Changes to an antibody Fv against an HxlR family regulator

Target, an HxlR family transcriptional regulator from Rhodobacterales: MTTEHRSPCPISSFLDLWGDRWTLIIIRDMLVGKRRFSDLEAGNEHVPPSILADRMKKLIALGVAERVQYQDKPPRYEYHLTAKGTALRPVLIAMGDWSEEHLPDRWHTPDWFRAGRHAPGRD

Starting Fv, with heavy (HC) and light (LC) chains each numbered sequentially: VH: QVQLQQWGAGLLKPSETLSLTCAVYGGSGDWVIDSWIRQPPGKGLEWIGEIVFPEVTNYNPSLKSRVTMSVDTSKNQFSLKVSSVTAADTAVYFCARVELYGDSTEVWGKGTTVTVSS VL: QSVLTQPPSASGTPGQRVSISCSGSSSNIGADYVWWYQQLPGTAPKLLIFDKDKRPSGVPDRFSGSKSGTSASLAISGLRSEDEADYYCAAIDVSLRATVFGTGTKVTVL

The predicted pose of the binder on its target:
Amino acid sequence: MTTEHRSPCPISSFLDLWGDRWTLIIIRDMLVGKRRFSDLEAGNEHVPPSILADRMKKLIALGVAERVQYQDKPPRYEYHLTAKGTALRPVLIAMGDWSEEHLPDRWHTPDWFRAGRHAPGRD
Amino acid sequence: QVQLQQWGAGLLKPSETLSLTCAVYGGSGDWVIDSWIRQPPGKGLEWIGEIVFPEVTNYNPSLKSRVTMSVDTSKNQFSLKVSSVTAADTAVYFCARVELYGDSTEVWGKGTTVTVSS
Amino acid sequence: QSVLTQPPSASGTPGQRVSISCSGSSSNIGADYVWWYQQLPGTAPKLLIFDKDKRPSGVPDRFSGSKSGTSASLAISGLRSEDEADYYCAAIDVSLRATVFGTGTKVTVL
Repeated sequence: MTTEHRSPCPISSFLDLWGDRWTLIIIRDMLVGKRRFSDLEAGNEHVPPSILADRMKKLIALGVAERVQYQDKPPRYEYHLTAKGTALRPVLIAMGDWSEEHLPDRWHTPDWFRAGRHAPGRD
Repeated sequence: QVQLQQWGAGLLKPSETLSLTCAVYGGSGDWVIDSWIRQPPGKGLEWIGEIVFPEVTNYNPSLKSRVTMSVDTSKNQFSLKVSSVTAADTAVYFCARVELYGDSTEVWGKGTTVTVSS
Repeated sequence: QSVLTQPPSASGTPGQRVSISCSGSSSNIGADYVWWYQQLPGTAPKLLIFDKDKRPSGVPDRFSGSKSGTSASLAISGLRSEDEADYYCAAIDVSLRATVFGTGTKVTVL
């Protein structure tokens, strides 16, 4: 998939890649430590599986994620963020900080997430 | 060039189980979504379900209790079963494959006419 | 059964522009995935538009798609007799977690 940018503005270019309602949610869950398709599908926002597959393929094509086979028969996969993908963590923290300040009754961003770690129990 | 061929029983009695198979020729077989869609005579399209390979299967909620889809990766085939059929299940049944590479491609089978006798 | 509403018919003469609307909701068209299919008589549907406004290879550029809010539109410019067919929109409904099809529009070339 080829994304053509509307302008060289970095905010506009960022939104050309990430401006839908699902992609940053998927990246958030991968930053939390979710690596398997079923874990990502079962997230709080209940991303439909065909959307998840489409977005994961796009993330891999952009070098933001990679697919790693961990079982041969039947083939089973995990999905890992690359360094390019993990670089989005500060952006998601900034989005969360704005939401916590300006929207009612939002969850607090956990300290482990701010520290660059996965959720407890996810390595 | 992806091509689909589909087959299965075309005439059923009420309460029987519909069983259809779709064979996929060509393509990668990786990053694919395999679907079944039906169309009653003179009516519109109704999505039955999909297999998001290799991870999950997802069904139309109105049909979920009666539908099972499966895949045979060694034969590059996927199948549909609809249990407890009635006249309302009379339709043309299509299989379809989406390949999620670069520019997505989507191919449909030619359809199988299924008639449930009254 | 269908949550996407289309006009039942549309018509034009050769060379005219015909537009087909597709009305949905925030749970489907508002979620950014809309497809359009052409179904010629007696055949399987064929994908015309994916991702709201993109054409697969081999689809002429006189077919165009757009969406705004919870509605989508297919336009056929330079209408030709071979465009006489049924047209369906489709979207993923995130509440149903299912693909939903529009009610269908028969396009007649006069």

All structures and outcomes here were computed, and none was measured.

The first mutant changed HC Glu55 to Phe and HC Val56 to Arg. The glutamate had touched target Phe37 and hydrogen-bonded to Tyr79, while the valine lay against target Phe37, Glu41 and Pro49. Modelling suggested far poorer binding, so the starting Fv remained the current lead. No reliable binding geometry emerged. A long, charged arginine may have fitted badly in the valine's largely nonpolar site, though neither change was tested alone.

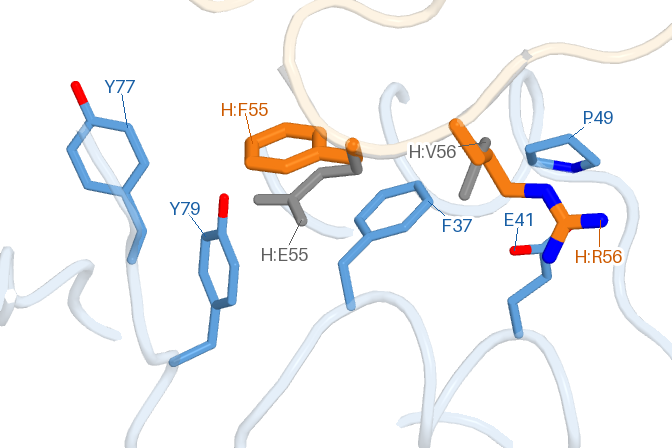
HC Glu55 to Phe and Val56 to Arg laid onto the earlier pose, with old side chains gray, new ones orange, and target Phe37, Glu41, Pro49, Tyr77 and Tyr79 blue. These views use one predicted model apiece and draw its polar contacts as dashes; the text goes by what most predictions agree on, which may be fewer bonds.

Next came HC Val98 to Leu, at a CDR-H3 position without lasting target contact. The target was predicted to be held more tightly, and this mutant became the current lead. Leucine made no lasting contact either, so the contacts did not explain the gain. It may have supported the loop from within.

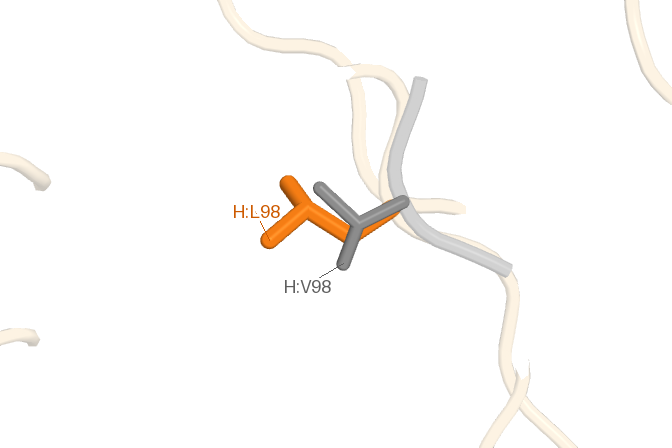
HC Val98 to Leu, with no target residue near enough to draw.

HC Phe53 to Met replaced a CDR-H2 ring that had no consistent hold on the target. Binding was predicted to stay about the same, and the change was not kept. Methionine reached target Phe37 and Ala53, and the HC Gly102 backbone hydrogen-bonded to target Lys57. HC Trp31 lost target Ala53, however, which perhaps offset those additions.

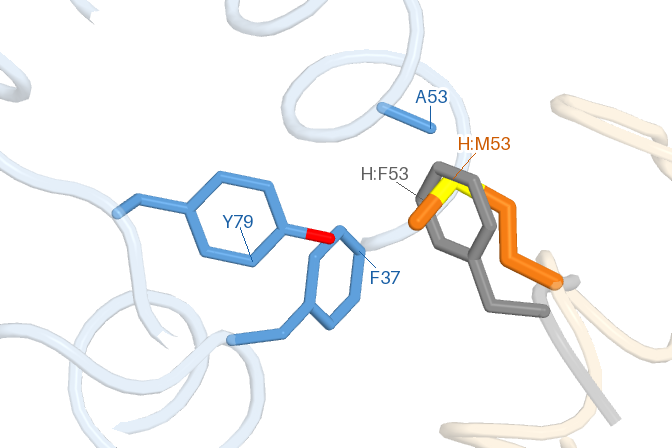
HC Phe53 to Met beside target Phe37, Ala53 and Tyr79.

The fourth mutant combined HC Asp30 to His, HC Phe53 to Met and LC Val94 to Tyr. The aspartate had formed a salt bridge with target Arg67, the phenylalanine had no regular partner, and the valine rested on target Trp22 and Pro48. The result was a large loss of predicted affinity, and the current lead stood. The complex could not be modelled with confidence. Since the methionine alone had been neutral, the lost charge or the bulky tyrosine seemed the likelier cause.

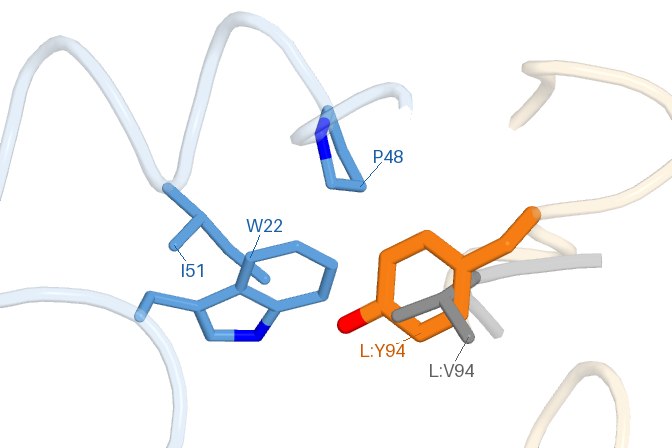
LC Val94 to Tyr beside target Trp22, Pro48 and Ile51.

HC Asp30 to Glu, HC Glu55 to Tyr and LC Ile92 to Leu followed. The aspartate had paired with target Arg67, HC Glu55 now lacked a stable contact, and the isoleucine sat against target Pro48 and Ile51. This mutant was expected to bind far worse and was dropped. Its placement on the target was uncertain. Two of the changes were conservative, so side-chain length and branching may have mattered, but the tyrosine could equally have been responsible.

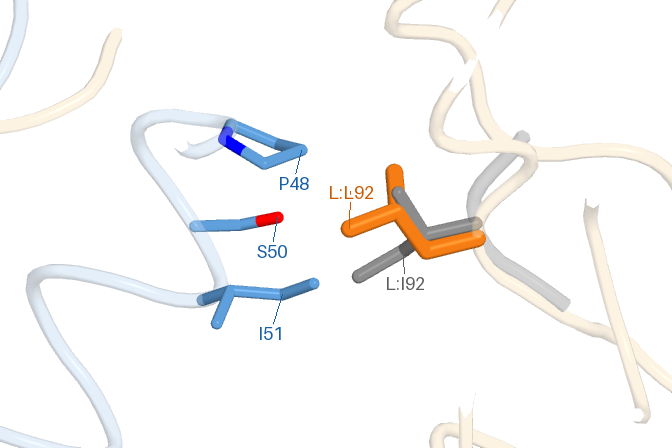
LC Ile92 to Leu beside target Pro48, Ser50 and Ile51.

The sixth mutant carried HC Phe53 to Tyr, LC Asp32 to Glu and LC Arg97 to Tyr. The phenylalanine still had no regular partner. The aspartate had touched target Ile51 and paired with Arg55, while the arginine formed a salt bridge with target Glu41 and hydrogen bonds to the backbone of His46 and Val47. The calculations suggested much poorer binding, leaving the current lead in place. No dependable pose was found. Tyrosine could not reproduce arginine's charge or its spread of hydrogen-bond donors, a plausible contributor.

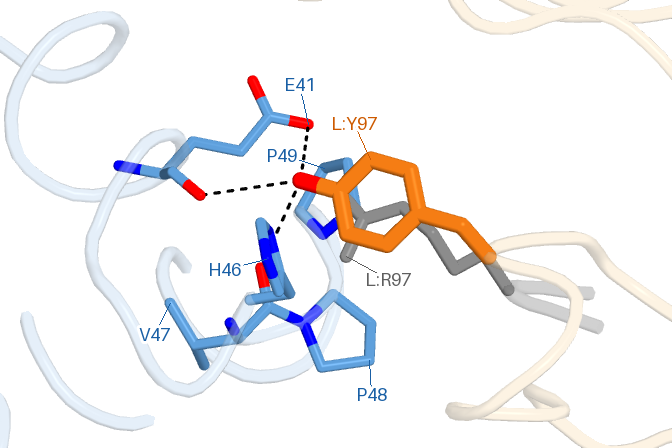
LC Arg97 to Tyr beside target Glu41, His46, Val47, Pro48 and Pro49.

HC Trp31 to Met and HC Tyr101 to Glu replaced two aromatics. The tryptophan had covered target Ala53, Met56, Lys57, Ile60, Arg67 and Tyr79, and the tyrosine had touched target Met1, Lys57, Lys58 and Ala61. A tighter hold was predicted, and the pair entered the current lead. Methionine retained target Lys57, Ile60 and Arg67, and glutamate formed a salt bridge with that arginine. HC Asp30 gained a hydrogen bond to target Tyr77 and HC Ile33 reached target Ala53, although HC Leu100 lost target Asp54. Complementary charge may have suited this basic patch better than aromatic bulk, but the two effects could not be separated.

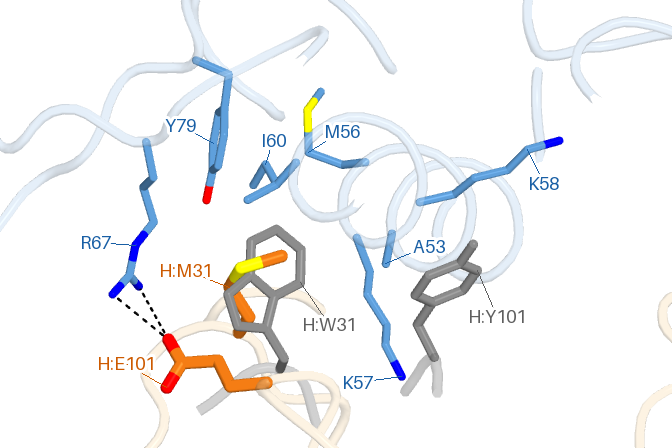
HC Trp31 to Met and Tyr101 to Glu among target Ala53, Met56, Lys57, Lys58, Ile60, Arg67 and Tyr79.

The eighth mutant changed HC Phe53 to Ile, HC Leu100 to Val and LC Asp32 to Ile. By now the phenylalanine nestled against target Phe37, Ala53 and Tyr79. The leucine touched target Ala53 and Lys57, and the aspartate engaged target Trp22, Ile51 and Arg55. Binding was predicted to weaken sharply, and nothing was carried forward. Without a trustworthy pose, the reason stayed tentative: the changes both shrank nonpolar side chains and removed the charge facing target Arg55.

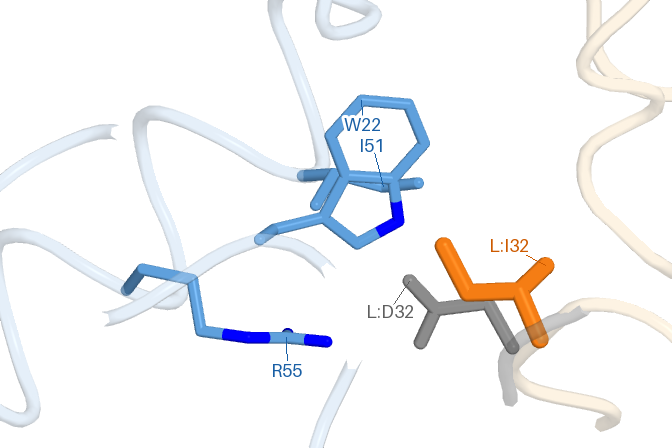
LC Asp32 to Ile laid onto the earlier pose, beside target Trp22, Ile51 and Arg55.

Next were HC Asp30 to Tyr, HC Val52 to Ile and LC Arg97 to Gly. The aspartate had held target Arg67 and Tyr77, the valine target Phe37 and Pro49, and the arginine target Glu41, His46 and Val47. Predicted affinity fell steeply, and the current lead was retained. The mutant had no well-defined binding mode, possibly because salt-bridge partners were removed from both chains at once.

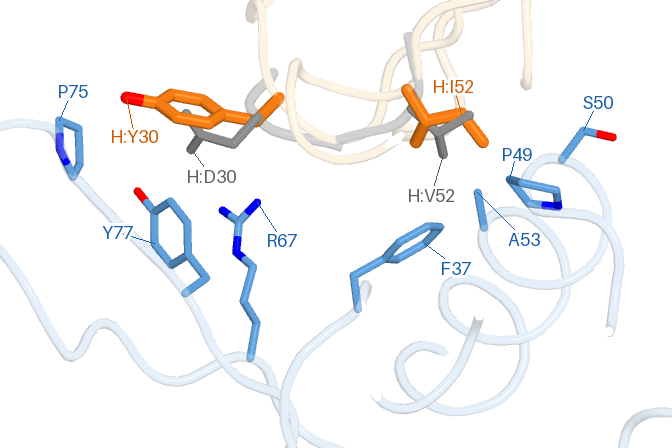
HC Val52 to Ile and Asp30 to Tyr near target Phe37, Pro49, Arg67 and Tyr77.

HC Val56 to Leu lengthened a side chain lying against target Phe37, Ser38, Glu41 and Pro49. The mutant was expected to bind worse and was set aside. Leucine kept the same neighbours, but HC Glu55 lost its hydrogen bond and packing with target Ser38, and LC Asp32 lost its hydrogen bond to target Trp22. The site appeared to prefer compact valine, consistent with the earlier mutant carrying arginine there.

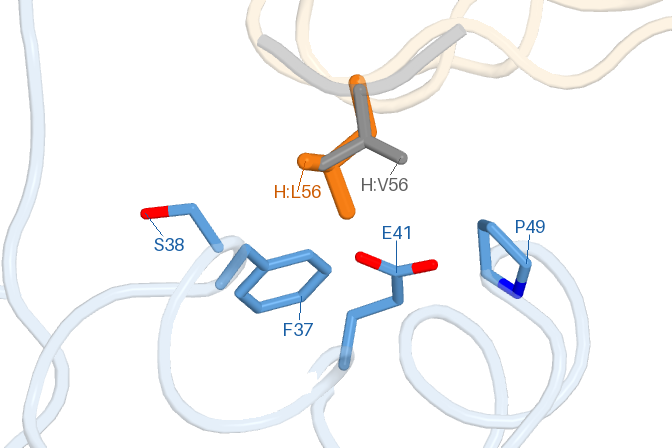
HC Val56 to Leu beside target Phe37, Ser38, Glu41 and Pro49.

The eleventh mutant combined HC Glu50 to Met, HC Phe53 to Ala and LC Ala31 to Gln. The glutamate had only grazed target Pro49 and Ser50, and the alanine target Arg21 and Trp22, whereas the phenylalanine sat against target Phe37, Ala53 and Tyr79. Modelling pointed to far poorer binding, so the current lead stayed. Methionine settled onto target Pro49 and Ser50, glutamine hydrogen-bonded to target Arg21, and HC Glu55 paired with target Arg76. However, HC Ala53 kept none of the ring's contacts, and HC Asp30, Ile33 and Val52 each lost some packing. These losses probably outweighed the additions.

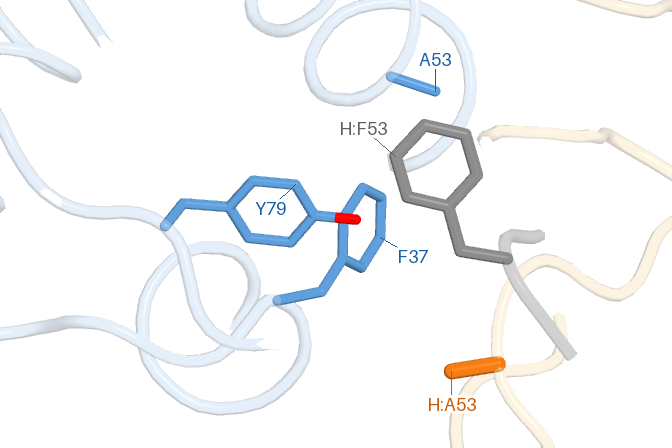
HC Phe53 to Ala beside target Phe37, Ala53 and Tyr79.

HC Pro54 to Gly, HC Ser104 to Ile and LC Thr99 to Trp were tried together. Only the serine had made a persistent contact, a hydrogen bond to target Lys57. The target was predicted to be held more tightly, and this became the current lead. Isoleucine lay against target Lys57, while tryptophan covered target Ser50 and hydrogen-bonded to it. HC Glu50 also bonded to that serine and HC Met31 reached target Met56, though hydrogen bonds to target Ser38 and Trp22 disappeared. The larger side chains may have filled spare room, and glycine may have relaxed CDR-H2, but no single change could be credited.

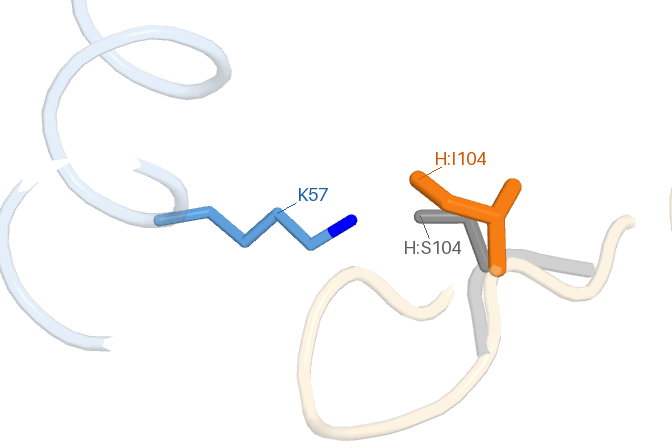
HC Ser104 to Ile beside target Lys57.

The thirteenth mutant carried HC Asp30 to Tyr, HC Glu50 to Tyr and LC Tyr33 to Phe. The aspartate had engaged target Arg67 and Tyr77, the glutamate had bonded to target Ser50, and the tyrosine had brushed target Asp54, Arg55 and Lys58. Binding was predicted to weaken, and the changes were discarded. HC Tyr50 touched target Pro49 and bonded to Ser50, while LC Phe33 made no lasting contact. HC Tyr30 still touched target Tyr77 but lacked the salt bridge and hydrogen bond. That loss, with reduced packing by HC Met31, Ile33 and Leu100, may have explained the decline.

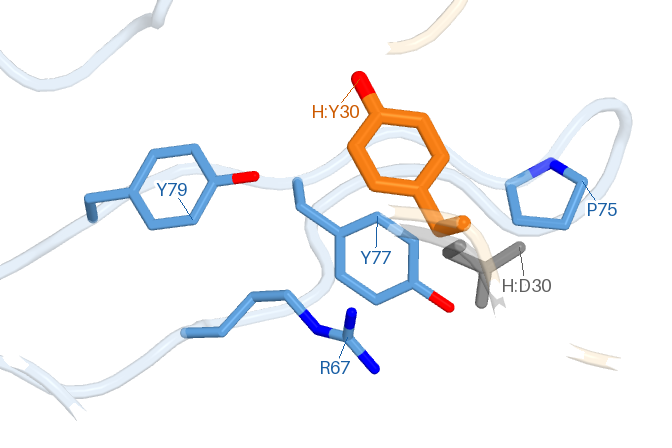
HC Asp30 to Tyr beside target Arg67, Pro75, Tyr77 and Tyr79.

HC Gly29 to Ser altered a CDR-H1 position with no regular target partner. The mutant was expected to bind about as well as the current lead and was not adopted. Serine found no partner either, and HC Met31 lost its contact with target Met56, apparently at little cost.

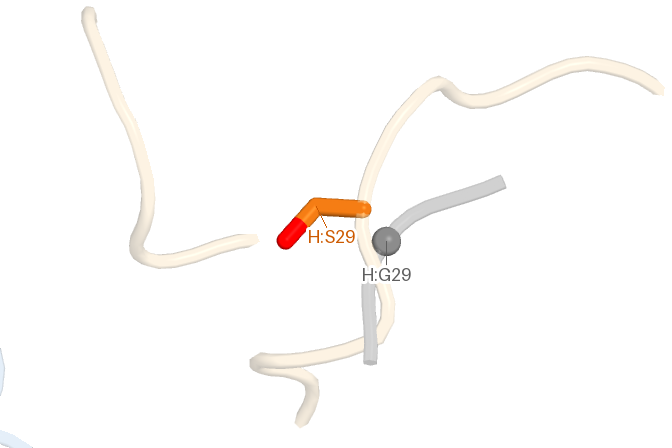
HC Gly29 to Ser, with no target residue near enough to draw.

The best design overall carried HC Trp31 to Met, Pro54 to Gly, Val98 to Leu, Tyr101 to Glu and Ser104 to Ile, plus LC Thr99 to Trp. It was predicted to bind far better than the starting Fv, with a confidently modelled interface.

Final sequence: VH: QVQLQQWGAGLLKPSETLSLTCAVYGGSGDMVIDSWIRQPPGKGLEWIGEIVFGEVTNYNPSLKSRVTMSVDTSKNQFSLKVSSVTAADTAVYFCARLELEGDITEVWGKGTTVTVSS VL: QSVLTQPPSASGTPGQRVSISCSGSSSNIGADYVWWYQQLPGTAPKLLIFDKDKRPSGVPDRFSGSKSGTSASLAISGLRSEDEADYYCAAIDVSLRAWVFGTGTKVTVL

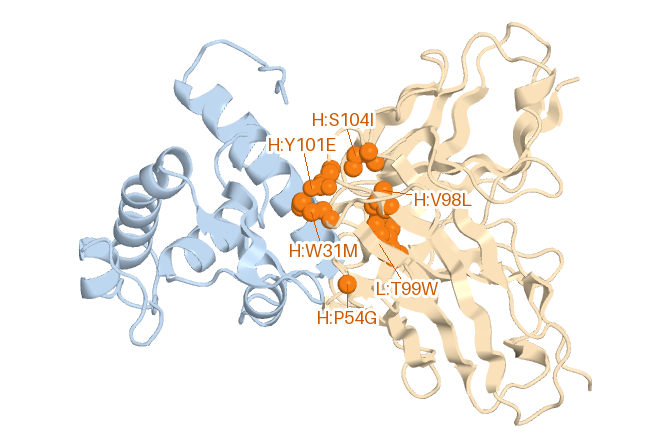
The whole final complex, with the target pale blue, the binder pale orange and side chains that differ from the start as orange spheres.

The predictions favored matched charges around closely fitted nonpolar contacts. Acidic side chains at HC 30 and 101 faced target Arg67, LC Asp32 and Asp51 met target Arg55 and Lys58 respectively, and LC Arg97 held target Glu41 and nearby backbone. Around target Phe37, the preferred set was compact valines at HC 52 and 56 with phenylalanine at HC 53, where methionine was tolerated early on. LC Ile92 and Val94 covered target Pro48. Nonpolar HC Met31, Leu100 and Ile104 surrounded target Lys57, and HC Glu50 and LC Trp99 supplied hydrogen bonds to target Ser50. Leucine was preferred at HC 98 despite making no direct contact.

The predictions argued against enlarging HC 56. Less directly, because the evidence came from combined changes, they also argued against replacing HC Asp30, LC Asp32 or LC Arg97, trimming HC 53 to alanine or isoleucine, and placing aromatics at HC 55 or LC 94.